# Changes to a nanobody against an ABC transporter ATP-binding protein

The target is the organic solvent ABC transporter ATP-binding protein from Bacteroidota, possibly one domain of it: MTGKTANNDVVIRVSDLYKTFDDNQVLGGVSFRLNRGETLAILGRSGQGKSVLIKCIVRLILPDAGSIDVLDQDVLRLEEKELNELRIRVGYLFQEGALYDSMTLADNLMFPLSRNKPGLSRAEKEGLVEQTLKSVDLFEDKDKMPAELSGGMRKRAGLARTLVLQPEIILYDEPTTGLDPYTARDINELIIRIQEIYNVSSIVVTHDLKCTRKVSDRVVILQNGNFIARGSYEELENHTDEMIRNYFI

The starting nanobody, numbered sequentially along the chain, is: QVQLVESGGGLVQPGGSLRLSCAASGFTSDINAMAWFRQAPGKEREGVSWLIIRNDKATYVDSVKDRFTISRHNANNTVYLQMNMLKPEDTAIYYCAAARIIVLEPKAEEFAYWGQGTQVTVSS

All structures and outcomes below are computed, not measured, and real binding may differ.

## Step 1: Asn32→Lys

The change Asn32→Lys, in CDR1, is predicted to improve binding, and the result becomes the template for the next step. The contacts do not show why. Asn32 has no steady contact with the target in the starting model, and Lys32 has none either. The change swaps a neutral polar side chain for a longer, positively charged one, but no target residue can be named as its partner. The gain is therefore best kept as an observation without a mechanism.

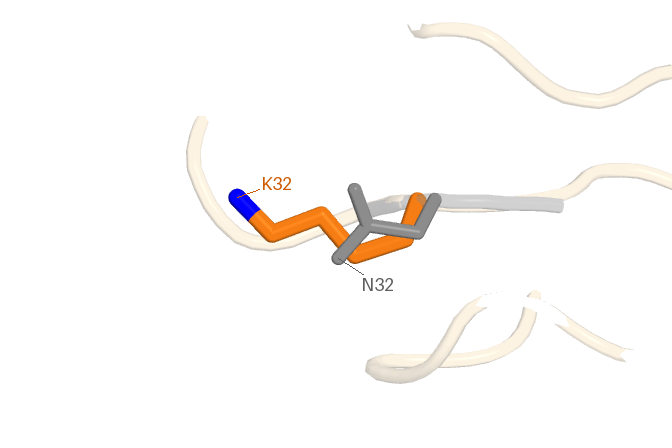
Close-up of Asn32→Lys, with the old side chain in gray and the new one in orange; the target would be blue, but none of its residues is close enough to be drawn. Throughout, dashed lines are the polar contacts of just the one model drawn; the text goes by what most predictions agree on, which may be fewer bonds.

## Step 2: Ile101→Leu and Leu104→Tyr

Ile101→Leu and Leu104→Tyr, both in CDR3, are together predicted to be strongly harmful, so the template stays as it was. Ile101 packs against the target's Leu120, Glu124 and Leu128, whereas Leu101 keeps only Glu124. Leu104 makes a backbone hydrogen bond to the target's Gln131 and packs on Gln131, Ile197 and Tyr198. Tyr104 keeps that packing but loses the backbone bond. Elsewhere, the binder's Arg54 loses its hydrogen bond to the backbone of Gln166, while Lys57 gains one to the backbone of Glu196. A likely reason for the drop is the loss of nonpolar contact with the two target leucines, though the pair cannot be separated here.

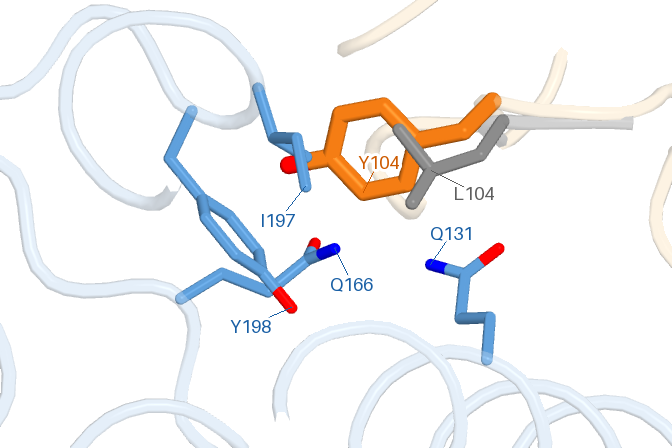
Close-up of Leu104→Tyr, with the target's Gln131, Gln166, Ile197 and Tyr198.

## Step 3: Val103→Gln and Ala112→His

With Val103→Gln and Ala112→His, again in CDR3, the design is far inferior to the template by the score, and neither change is kept. The contacts offer little explanation. Val103 only grazes the target's Gln131, and so does Gln103. Ala112 lies at the edge of contact with the target's Glu124, and His112 stays there too. Both new side chains are larger and more polar than the old ones, which may suit their surroundings less well, but the model does not show which of the two matters.

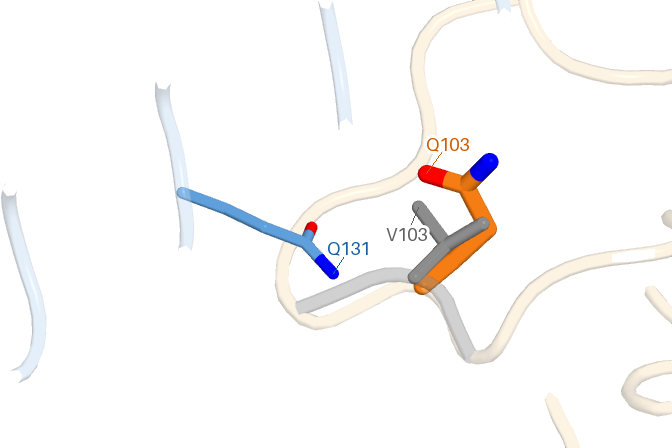
Close-up of Val103→Gln, with the target's Gln131.

## Step 4: Arg100→Leu and Leu104→Val

Arg100→Leu and Leu104→Val make a variant that is expected to be a much weaker binder, and the template is unchanged. In the template, Arg100 of CDR3 hydrogen-bonds to the backbone of the target's Gly119, packs on Leu120 and forms a salt bridge with Glu124. Leu100 keeps only the packing on Leu120. At position 104, valine retains the backbone hydrogen bond to Gln131 but loses the packing on Gln131, Ile197 and Tyr198. The probable cost is twofold: an uncharged side chain cannot pair with Glu124, and the smaller valine covers less nonpolar surface. How much each contributes is not resolved.

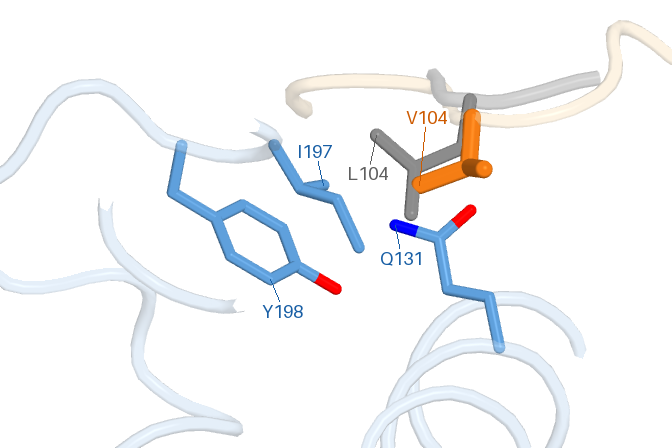
Close-up of Leu104→Val, with the target's Gln131, Ile197 and Tyr198.

## Step 5: Lys107→Val and Glu109→Trp

Lys107→Val and Glu109→Trp are together predicted to impair binding severely, and the template carries on without them. Lys107, in CDR3, forms a salt bridge with the target's Glu130; Val107 has no steady contact at all. Glu109 packs on the target's Ala123, and the much bulkier Trp109 still does. The clearest loss is thus the charge pairing at Glu130, which valine cannot supply. Even so, tryptophan's size may also have a cost, and this variant does not isolate either change.

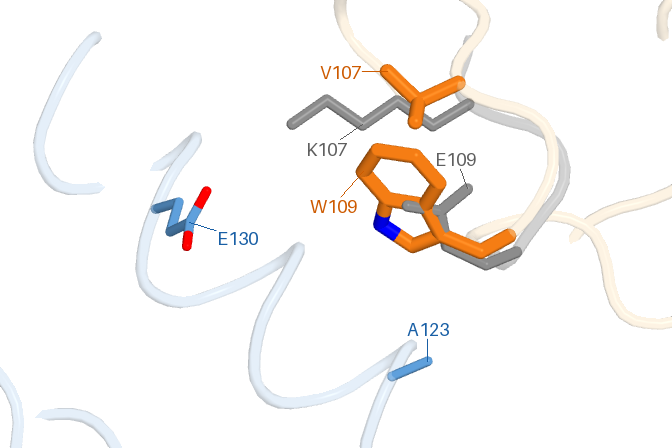
Close-up of Lys107→Val and Glu109→Trp, with the target's Ala123 and Glu130.

## Step 6: Leu104→Tyr and Lys107→Asn

The combination of Leu104→Tyr and Lys107→Asn is far inferior by the score, so the template remains in place. Tyr104 now hydrogen-bonds through its side chain to the backbone of the target's Gln131, in place of the bond made by the backbone of Leu104. It still packs on Gln131 and Ile197 but no longer on Tyr198. Asn107, being neutral, has no steady contact where Lys107 paired with Glu130. Other contacts shift as well: Arg54 loses its bond to the backbone of Gln166, Glu109 no longer packs on Ala123, and Lys57 gains a bond to the backbone of Glu196. The lost salt bridge is a plausible part of the cost, but the tyrosine may share it.

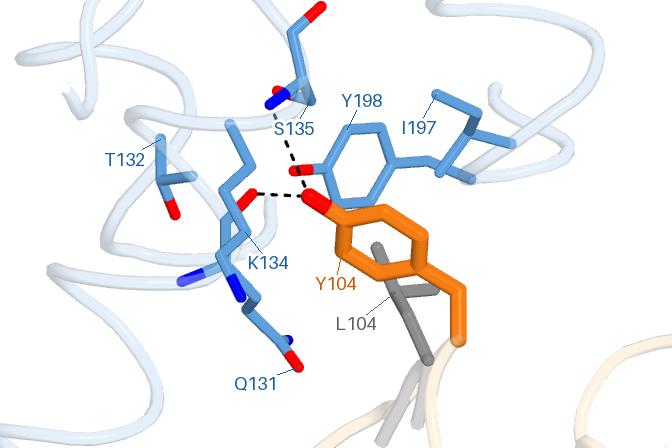
Close-up of Leu104→Tyr, with the target's Gln131, Thr132, Lys134, Ser135, Ile197 and Tyr198.

## Step 7: Asp56→Thr and Arg100→Glu

Asp56→Thr in CDR2 and Arg100→Glu in CDR3 are together expected to give a far weaker binder; the template is kept. Position 56 has no steady target contact before or after the change. At position 100 the picture reverses: arginine's hydrogen bond to the backbone of Gly119, its packing on Leu120 and its salt bridge with Glu124 all disappear, and Glu100 sits near the target's Glu124 with the same negative charge. Repulsion between like charges is a likely reason for the result, although the change at position 56 was never tested alone.

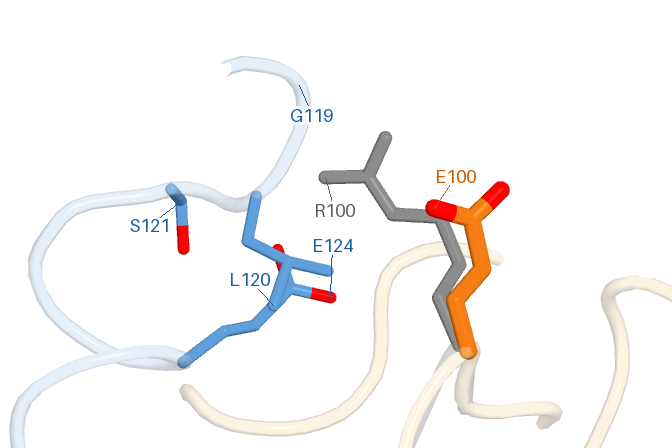
Close-up of Arg100→Glu, with the target's Gly119, Leu120, Ser121 and Glu124.

## Step 8: Ile53→Tyr

Ile53→Tyr, in CDR2, is predicted to be harmless: it leaves the score about where it was, and the template is not replaced. Neither side chain has a steady contact with the target. Exchanging an aliphatic residue for a larger aromatic one would matter more if the position faced the target closely, so the flat outcome agrees with the model. Position 53 appears to tolerate this change without rewarding it.

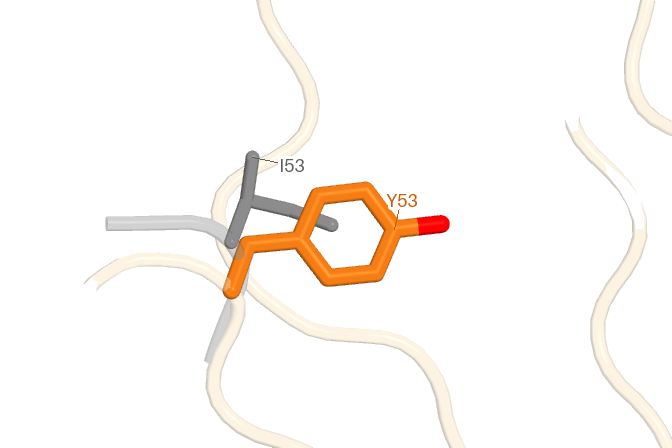
Close-up of Ile53→Tyr; no target residue is close enough to be drawn.

## Step 9: Ile101→Val and Val103→Gln

Ile101→Val and Val103→Gln, two neighboring changes in CDR3, are predicted to be harmful, and the template stands. Val101 keeps its packing on the target's Leu120 and Leu128 but gives up the contact with Glu124 that Ile101 makes. Gln103 grazes Gln131 just as Val103 does. Valine is smaller than isoleucine, so a modest loss of nonpolar contact may contribute. The polar glutamine may contribute too, and the contacts do not settle the matter.

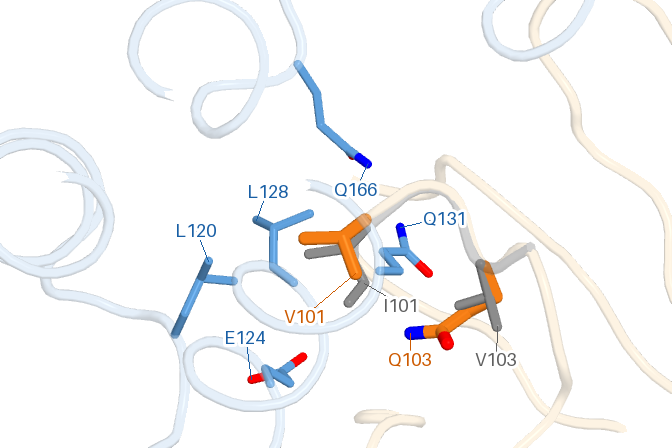
Close-up of Ile101→Val and Val103→Gln, with the target's Leu120, Glu124, Leu128, Gln131 and Gln166.

## Step 10: Arg100→Phe and Ile102→Val

Arg100→Phe and Ile102→Val are together predicted to be very harmful, and the template does not change. Here the model places the binder too uncertainly for the new contacts to be read. What can be described is what the template has at stake: Arg100 with its links to Gly119, Leu120 and Glu124, and Ile102 with backbone hydrogen bonds to the target's Gln131 and Gln166 plus packing on Gln166. Phenylalanine has no charge to offer Glu124, which may be part of the problem. The effect of the milder change to valine cannot be judged.

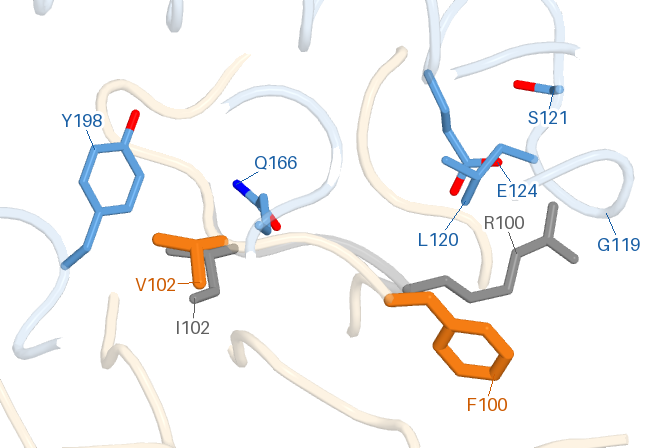
Close-up of Arg100→Phe and Ile102→Val, with the target's Gly119, Leu120, Ser121, Glu124, Gln166 and Tyr198.

## Step 11: Arg54→Tyr and Arg100→Lys

Arg54→Tyr in CDR2 and Arg100→Lys in CDR3 yield a design much inferior to the template by the score, so both are dropped. Arg54 hydrogen-bonds to the backbone of the target's Gln166, Pro167 and Tyr198 and packs on Glu168. Tyr54 keeps only the bond to Tyr198, while packing on Tyr198 and Asn199. Lys100 still bonds to the backbone of Gly119 and packs on Leu120, yet its salt bridge with Glu124 is gone despite its positive charge. The whole binder also shifts on the target, which blurs the comparison. The loss of polar links at position 54 is one likely factor.

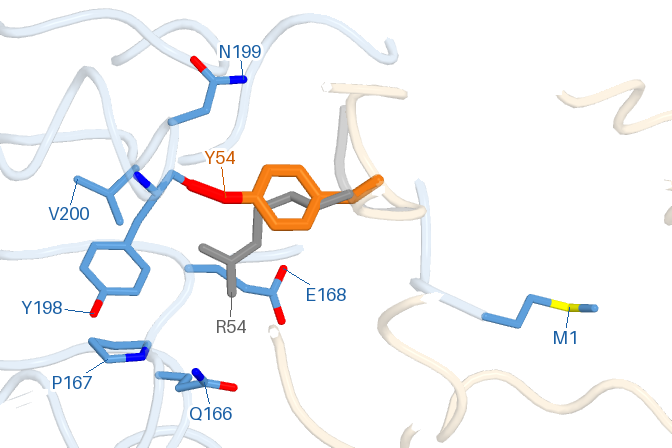
Close-up of Arg54→Tyr, with the target's Met1, Gln166, Pro167, Glu168, Tyr198, Asn199 and Val200.

## Step 12: Leu104→Pro

Leu104→Pro, made alone, is predicted to impair binding, and leucine stays in the template. Pro104 still packs on the target's Gln131 and Ile197, but it loses both the contact with Tyr198 and the backbone hydrogen bond to Gln131. The lost bond has a simple probable cause, since proline lacks the backbone N–H that other residues have. Because nothing else was changed, this drop can be assigned to position 104 itself.

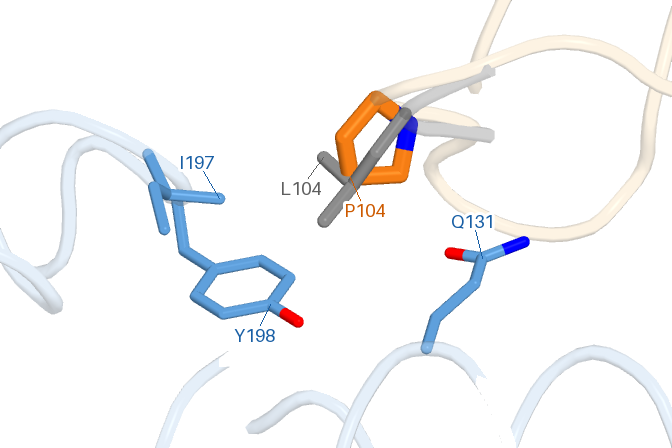
Close-up of Leu104→Pro, with the target's Gln131, Ile197 and Tyr198.

## Step 13: Asn55→Ser and Glu110→Ser

With Asn55→Ser in CDR2 and Glu110→Ser in CDR3, the design is expected to be a stronger binder, and both changes enter the template. Ser55 packs on the target's Asn199, as Asn55 did. Glu110 packs on Gly127, while Ser110 makes only light contact with Glu124 and Gly127. Elsewhere, the binder's Glu105 gains a salt bridge with the target's Lys134, and Glu109 loses its packing on Ala123. Removing a negative charge close to the target's Glu124 may help, but the two changes were not tested apart.

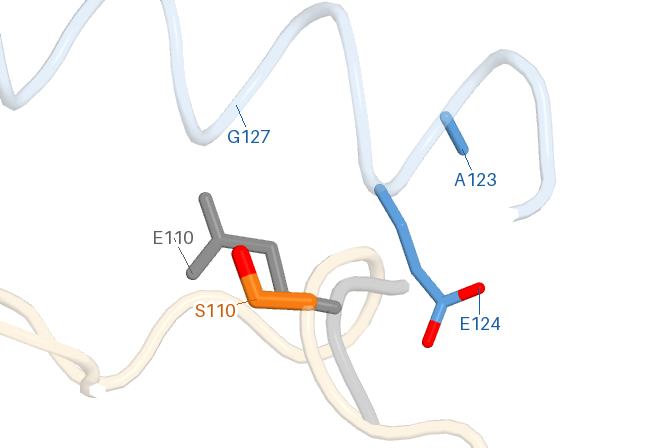
Close-up of Glu110→Ser, with the target's Ala123, Glu124 and Gly127.

## Step 14: Pro106→Leu and Ser110→Leu

Pro106→Leu and Ser110→Leu, both in CDR3, are together superior to the template by the score, and the pair is carried forward. Position 106 has no steady target contact with either residue. Ser110 lightly touches the target's Glu124 and Gly127; Leu110 touches these and also Ala123 and Gln131, still lightly. Glu109 regains its packing on Ala123. The larger, nonpolar leucine at position 110 plausibly adds some contact, while any contribution from Leu106 remains unexplained.

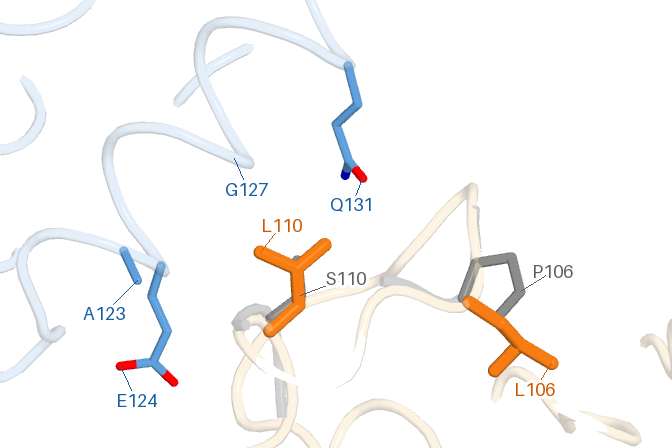
Close-up of Pro106→Leu and Ser110→Leu, with the target's Ala123, Glu124, Gly127 and Gln131.

## The resulting design

The best design overall is the product of Step 14. It carries Lys32, Ser55, Leu106, Ser110 replaced by Leu110, and is predicted to be far superior to the starting nanobody: QVQLVESGGGLVQPGGSLRLSCAASGFTSDIKAMAWFRQAPGKEREGVSWLIIRSDKATYVDSVKDRFTISRHNANNTVYLQMNMLKPEDTAIYYCAAARIIVLELKAELFAYWGQGTQVTVSS

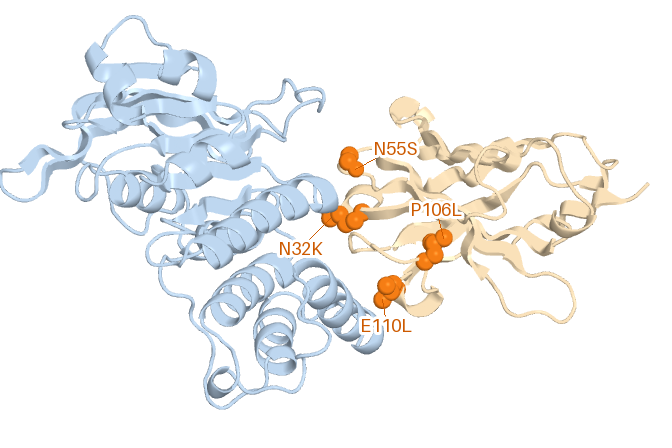
The whole final complex, with the target in pale blue, the binder in pale orange and the side chains that differ from the start as orange spheres.

## What this target wants from a binder

The predictions favor a binder that holds this site mainly through CDR3, with support from CDR2. Position 100 favors arginine, which reaches the backbone of Gly119, packs on Leu120 and pairs with Glu124. Leucine, glutamate, phenylalanine and lysine all accompany large predicted losses there, though always alongside a second change. Position 107 favors a positive charge facing Glu130; both neutral replacements came with large losses, again in pairs.

Position 104 favors leucine, which combines nonpolar packing on Ile197 and Tyr198 with a backbone hydrogen bond to Gln131. Proline alone is harmful, and tyrosine and valine appear only in harmful pairs. Position 101 seems to want isoleucine against Leu120 and Leu128, and Arg54 seems worth keeping for its bonds to the target's backbone, but neither was isolated.

At position 110, the predictions favor losing the glutamate and then adding a nonpolar leucine, with the caveat that each change had a partner. Positions without steady contact are harder to read: Ile53→Tyr is neutral, while Asn32→Lys helps for no visible reason. What to avoid is negative charge near Glu124, loss of the positive charges facing Glu124 and Glu130, and disruption of the backbone bond at position 104. A new contact elsewhere, such as the one Lys57 gains in two poor variants, does not make up for such losses.